# Nanobody mutations against a DUF1795 domain-containing protein

Target, a DUF1795 domain-containing protein from Planctomycetia (possibly one domain of it): MNSPILSPLQLGDGDLFGMALLEPGLTSDLSTWTVTIHKHGLLTQTVLVRQPPRYDDQLVVLRQSVPRERIDGLKQIVLEEDLLTFGAFPTLYATDQEQTRLVIHLFGQRVTIDAYGPYFTVECGGSDEDKAKARRYCRLWEAILELTPFTPYGGLR

Starting nanobody, numbered sequentially along the chain: DVQLVESGGGLVHPGGSLRLSCAASGRTSILYIMGWFRQAPGKDREFVAAIRLRVGPTYYADSVQGRFTISRDNDKNSVYLQMNSLKPEDTAVYYCAASDDVGPVYDEDNYDYWGRGTQVTVSS

Predicted starting complex, target first:
Amino acid sequence: MNSPILSPLQLGDGDLFGMALLEPGLTSDLSTWTVTIHKHGLLTQTVLVRQPPRYDDQLVVLRQSVPRERIDGLKQIVLEEDLLTFGAFPTLYATDQEQTRLVIHLFGQRVTIDAYGPYFTVECGGSDEDKAKARRYCRLWEAILELTPFTPYGGLR
Amino acid sequence: DVQLVESGGGLVHPGGSLRLSCAASGRTSILYIMGWFRQAPGKDREFVAAIRLRVGPTYYADSVQGRFTISRDNDKNSVYLQMNSLKPEDTAVYYCAASDDVGPVYDEDNYDYWGRGTQVTVSS
């Protein structure tokens, strides 16, 4: 089977942020939807686009410029929500939730947060502390999503 | 600031349908959630349905699951509530609400912007 090439989320030198929807299964690092944002404003998005049969999957790479002000806004969220000391995302016992990843590389620190069902946790987390922690994660997730050209639900912005 | 205006309420027989609309205006780019609450006479206001505008998931109270559908119009900053198979217990004032934060959709306190409401009456 000649499968399309899925890529893991990888941050290069100068990338400050990474975001991904992870494929379920044995190779949880692979993704059909990734975003990186470089300190100089280059946003790079990689999306696996599934088209009608036989000529199905195309890996699309999109690039755009992000104003410095918007990059600074993301840094401010990281500081305000204490995301560099986030630790592990709360555990959920739920099915059919998305597996997500945020990577933050700021101030000489690199933090990876893997979150299963982040929005389900906002609603149904085991404690108020778990729900609040999930909201901190989701605030950065949504701020980066707002900058992306191709959303997880399809379609360009 | 943000203003919300509901429309589409009215009188309908049991088993009937209505479609409520909520138009948002003002600083709508700050909104994360829009939804519907309802209040029957003598009862507390209760959650009905919501949508997370930026990511898309929809949420419903158990009492309306399968009968009501929330949707949005991306171009008009509007949300809709399609209400099918209406029952007398659905009789209430329906309020549109919105939040500028990522919080629980079921929690009334997470919503800072409210419409004035529209009456829905389900009666023989």

None of these binders has been made or tested, and all structures and binding effects are predictions.

## Y32->F, G56->L and G103->D

If we introduce Y32->F, G56->L and G103->D, we see much looser predicted binding than at the start. In the starting binder, Y32 in CDR1 rests against target E142, G56 in CDR2 has no stable contact, and G103 in CDR3 grazes target V122, E123 and R135. This candidate has no reliable pose, and the three effects cannot be separated.

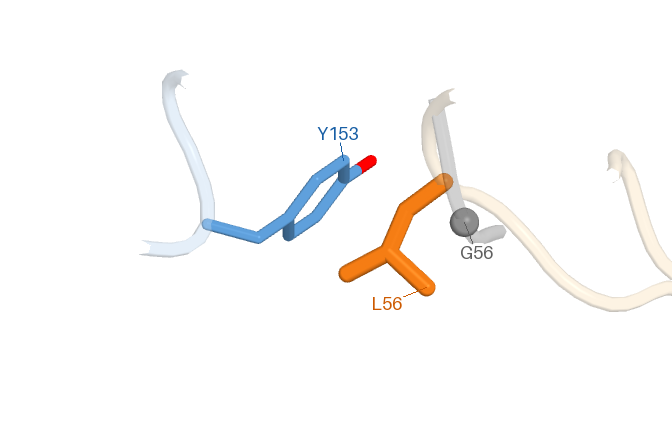
G56->L near target Y153, overlaid on the earlier pose, with the old side chain gray, the new one orange and target residues blue. In every panel, a dashed line is a polar contact in that particular model; the description keeps to bonds found in a majority of the models.

## D101->F

D101->F is marked as probably a worse binder in the prediction. D101 in CDR3 forms a salt bridge with target R139, which an uncharged ring cannot reproduce. The mutant's placement is uncertain, and the start remains the running best.

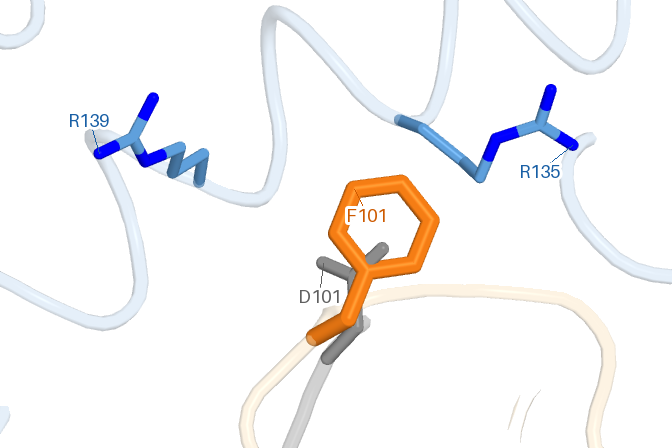
D101->F with target R135 and R139.

## D101->N

A note on D101->N: predicted binding goes down, again without a dependable pose. Asparagine is close to aspartate in size and shape but is neutral, which suggests that charge is what counts opposite target R139.

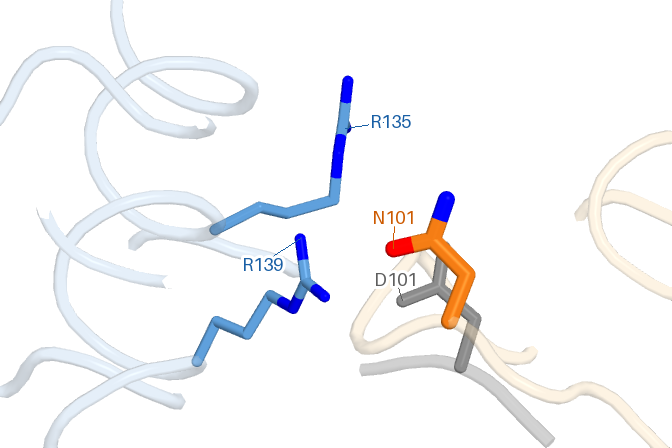
D101->N beside target R135 and R139.

## R52->N, G103->I and Y106->H

The bottom line on R52->N, G103->I and Y106->H is far poorer predicted binding. R52 in CDR2 lies against target Y119 and forms a salt bridge with E123, which the binder's G103 and Y106 also touch. Disturbing the surroundings of E123 may be the problem, but no clear pose emerges to confirm it.

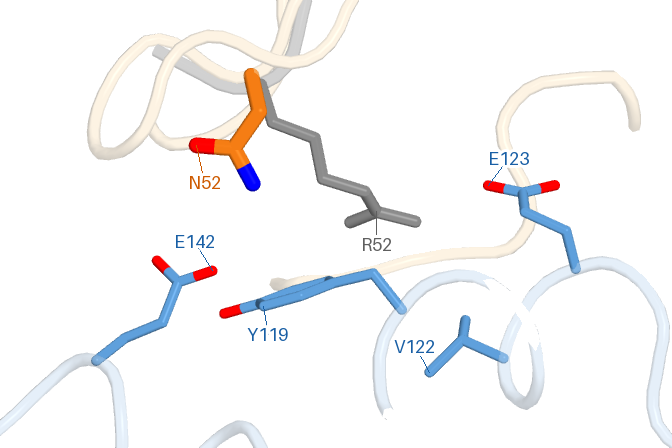
R52->N overlaid on the earlier pose, with target Y119, V122, E123 and E142.

## R52->N, V55->L and D101->F

Per the modelling, R52->N, V55->L and D101->F appear to compromise binding severely. They remove the charges that pair with target E123 and R139, and enlarge CDR2's V55, which sits against target Y119 and Y153. The pose is unresolved. D101->F costs less alone, so one or both CDR2 mutations probably add to the loss.

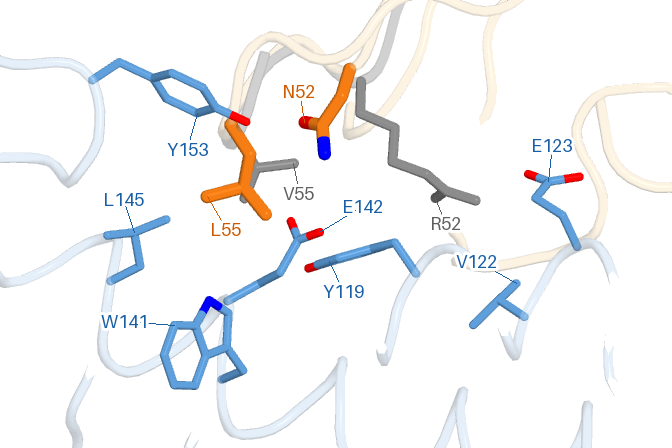
V55->L and R52->N overlaid on the earlier pose, near target Y119, E123, L145 and Y153.

## Y32->N, V102->W and P104->L

Y32->N, V102->W and P104->L seem to diminish predicted affinity sharply. Y32 gives up the ring that meets target E142. In CDR3, bulkier residues replace V102, against target C138 and E142, and P104, against V122 and E123. Crowding is plausible, but the candidate has no trustworthy pose and no single mutation can be blamed.

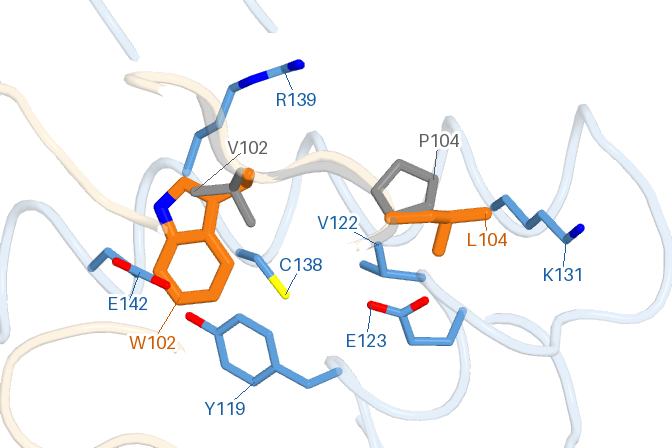
V102->W and P104->L overlaid on the earlier pose, near target V122, E123, C138 and E142.

## P104->S

With P104->S introduced, we see tighter predicted binding. Proline only packs against target V122 and E123, whereas serine donates a hydrogen bond to E123. A small, neutral donor seems to suit this carboxylate, even though the binder's V105 loses its packing there. This candidate becomes the running best.

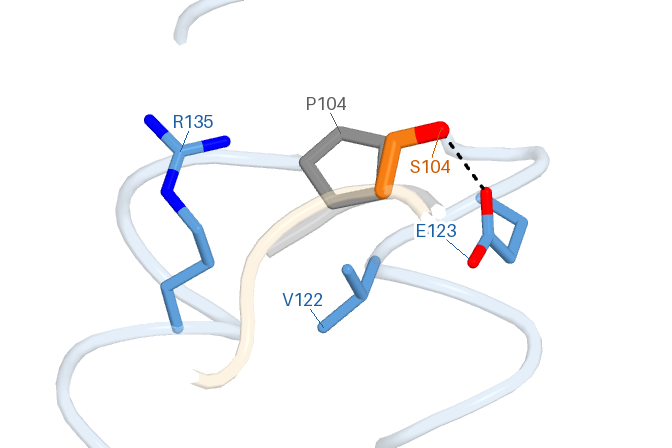
P104->S with target V122, E123 and R135.

## V102->F

V102->F is marked as probably a much worse binder in the prediction. In the running best, V102 nestles against the helical target residues R135, C138 and E142. The mutant finds no convincing pose, possibly because a rigid ring is too large for that space.

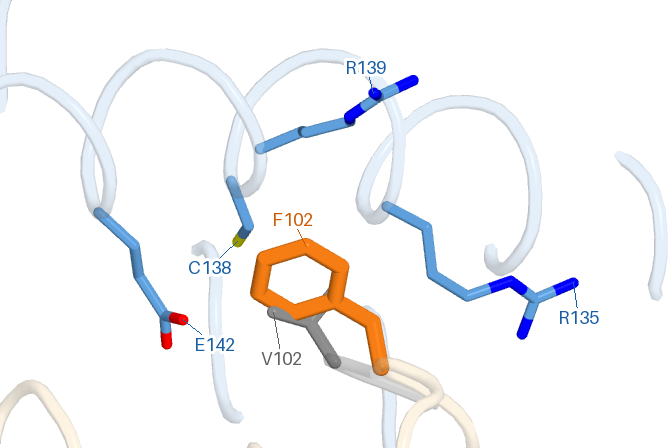
V102->F among target R135, C138, R139 and E142.

## R54->I, P57->L and S99->A

A note on R54->I, P57->L and S99->A: predicted binding goes up. In CDR2, R54 trades salt bridges with target E142 and E146 for isoleucine packing against L145 and E146. L57 reaches target Y119, where proline had no stable contact. CDR3 position 99 has no lasting target contact before or after.

The binder's V55 also gains contact with target E142, and V102 with R139, while D101 switches its salt bridge from R139 to R135. Added hydrophobic packing may outweigh the lost charge pairs, though the credit belongs to the set. All three mutations enter the running best.

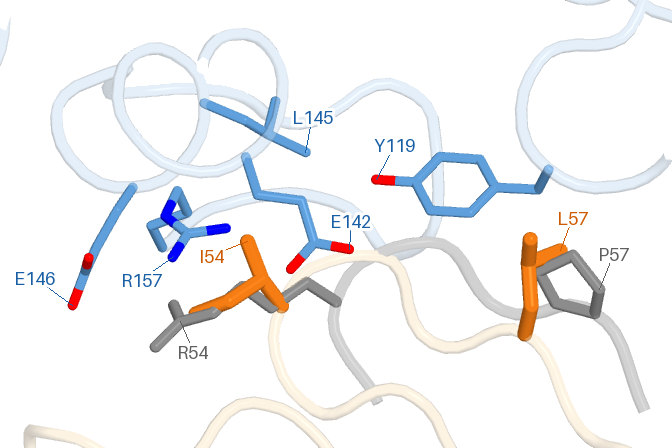
R54->I and P57->L with target Y119, E142, L145, E146 and R157.

## R52->Q

The bottom line on R52->Q is much poorer predicted binding, with no well-defined pose. Glutamine is shorter than arginine and neutral, so it cannot keep the salt bridge to target E123 and may lie less well against Y119. This single mutation points to R52 as an anchor, consistent with both candidates carrying R52->N.

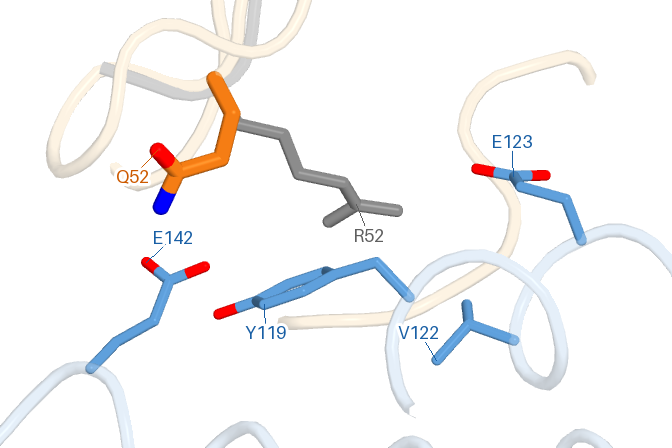
R52->Q overlaid on the earlier pose, with target Y119, V122, E123 and E142.

## D101->Y

Per the modelling, D101->Y appears to compromise binding. Tyrosine keeps the packing against target R135 but loses the salt bridge, and the binder's V102 loses contact with target R135, C138 and R139. As with phenylalanine and asparagine, the missing negative charge is the likely cause.

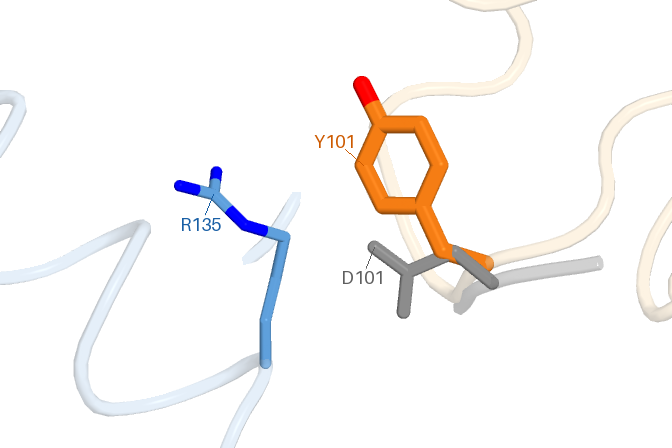
D101->Y beside target R135.

## V102->I

V102->I seems to enhance predicted affinity. Isoleucine keeps valine's contacts with target C138, R139 and E142 but not R135, and the binder's D101 returns its salt bridge from R135 to R139. One extra carbon on a branched side chain may fill the space better without the bulk of a ring. The mutation joins the running best.

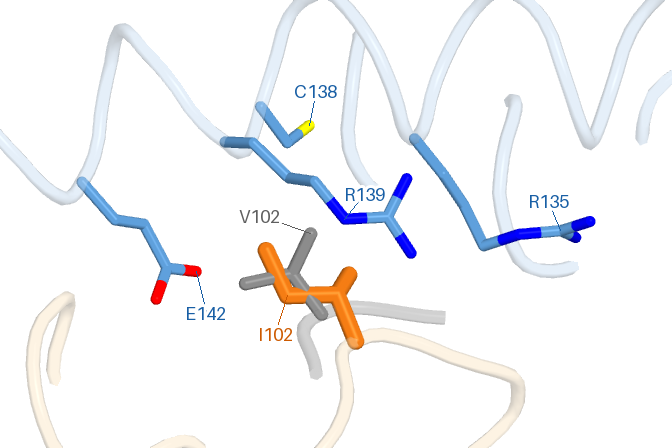
V102->I among target R135, C138, R139 and E142.

## I102->K

If we introduce I102->K, we see far looser predicted binding. Lysine puts a long, charged side chain where isoleucine packs against target C138, R139 and E142. No pose is reliable, but lost hydrophobic fit and repulsion from the nearby target arginines could outweigh any attraction to E142.

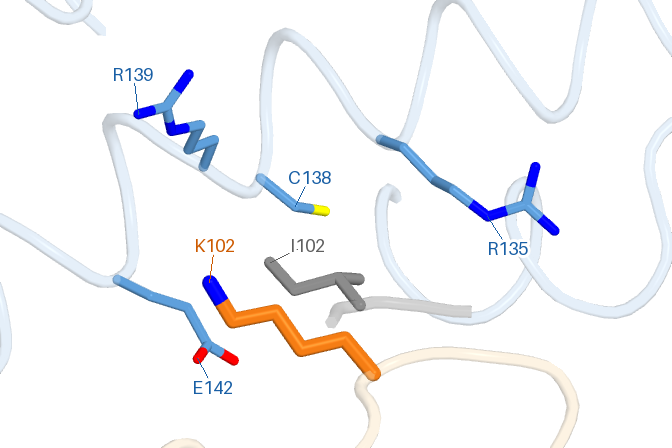
I102->K with target R135, C138, R139 and E142.

## V105->K

V105->K is marked as probably a much worse binder in the prediction. Lysine keeps this CDR3 position's backbone hydrogen bond to target E123 and adds packing and a salt bridge there, so the local contacts do not explain the result. Elsewhere, the binder's D101 loses its salt bridge to target R139, which may contribute.

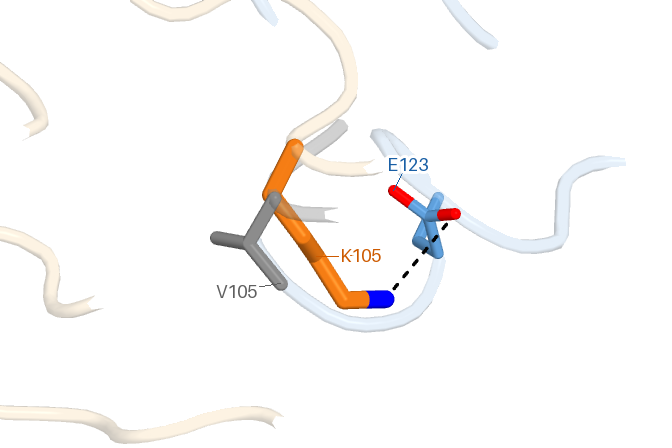
V105->K beside target E123.

## I54->R, V55->L and I102->F

A note on I54->R, V55->L and I102->F: predicted binding goes down steeply, leaving no credible pose. In the running best, I54 lies against target E142, L145 and E146 and makes a backbone hydrogen bond to R157 in a target loop. V55 meets target Y119, E142 and L145. Phenylalanine at binder position 102 is already costly by itself in an earlier candidate, so this result says little about the CDR2 mutations.

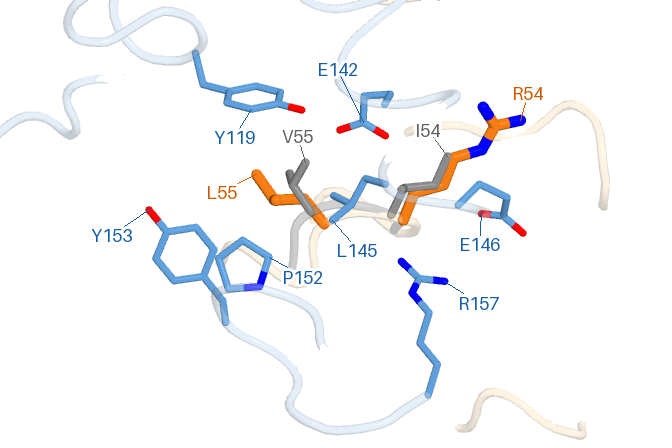
V55->L and I54->R with target Y119, E142, L145, E146 and R157.

## S104->D

The bottom line on S104->D is poorer predicted binding. Serine's hydrogen bond to target E123 gives way to packing alone, with two negative side chains close together. The binder's Y59 gains a hydrogen bond and packing with E123, but V105 loses its backbone hydrogen bond and Y106 its contact. Repulsion probably unsettles this part of CDR3.

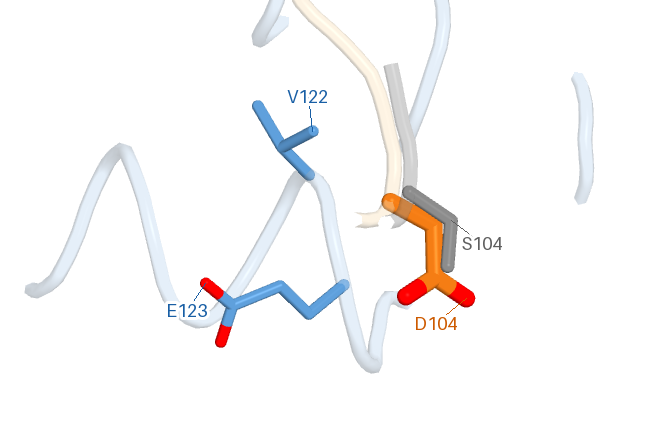
S104->D with target V122 and E123.

## V55->Y

Per the modelling, V55->Y appears to compromise binding. Tyrosine keeps contact with target Y119 and L145, reaches W141, P152 and Y153, and hydrogen-bonds to E98, but loses E142. The broader contact does not explain the decline, though the ring may fit less comfortably than compact valine.

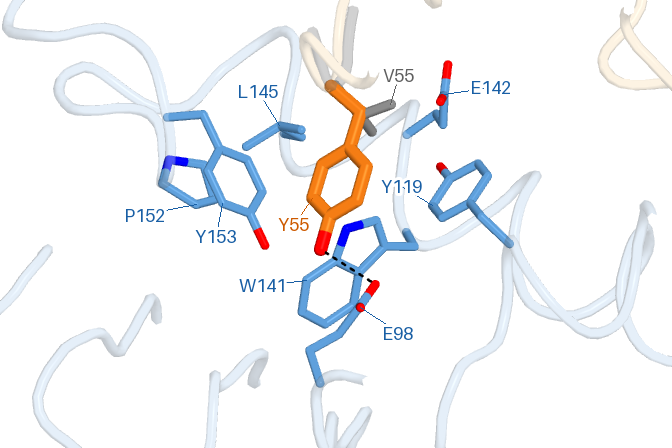
V55->Y among target E98, Y119, W141, E142, L145, P152 and Y153.

## The overall best design

The overall best carries R54->I, P57->L, S99->A, V102->I and P104->S. It is predicted to bind far better than the start, with moderate confidence in the modelled interface.

Final sequence: DVQLVESGGGLVHPGGSLRLSCAASGRTSILYIMGWFRQAPGKDREFVAAIRLIVGLTYYADSVQGRFTISRDNDKNSVYLQMNSLKPEDTAVYYCAAADDIGSVYDEDNYDYWGRGTQVTVSS

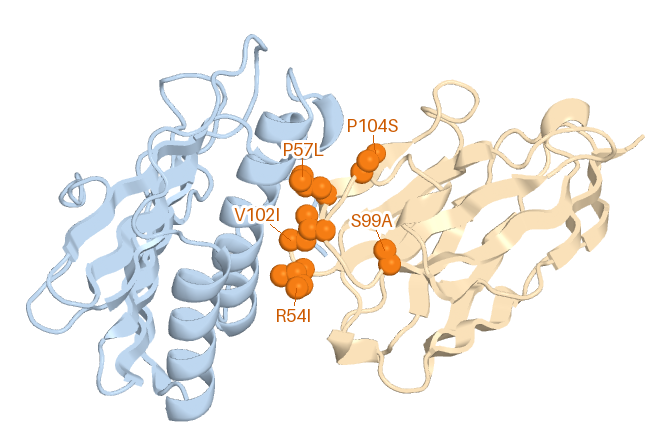
The final complex, with the target pale blue, the binder pale orange and side chains that differ from the start as orange spheres.

## What this target wants

The predictions favor hydrophobic packing on a mostly helical surface, held by charge pairs. Target E123 is a hub, engaged by the binder's R52 salt bridge, S104 hydrogen bond, V105 backbone and Y106 ring. Arginine is preferred at binder position 52, and a small, neutral donor at 104. Opposite target R135 and R139, aspartate at binder position 101 outperforms every neutral replacement tried.

Binder position 102 favors a branched aliphatic residue, with isoleucine best against target C138, R139 and E142. In CDR2, I54, V55 and L57 together cover target Y119, E142, L145 and E146, although I54 and L57 are gained only as a set with A99. Framework R72 sits near the like-charged target R157, a possible liability that no candidate tests.

The predictions argue against neutralizing binder positions 52 or 101, and against a ring or lysine at 102, aspartate at 104, lysine at 105 or tyrosine at 55. The last two show that added contacts can still come with weaker predicted binding.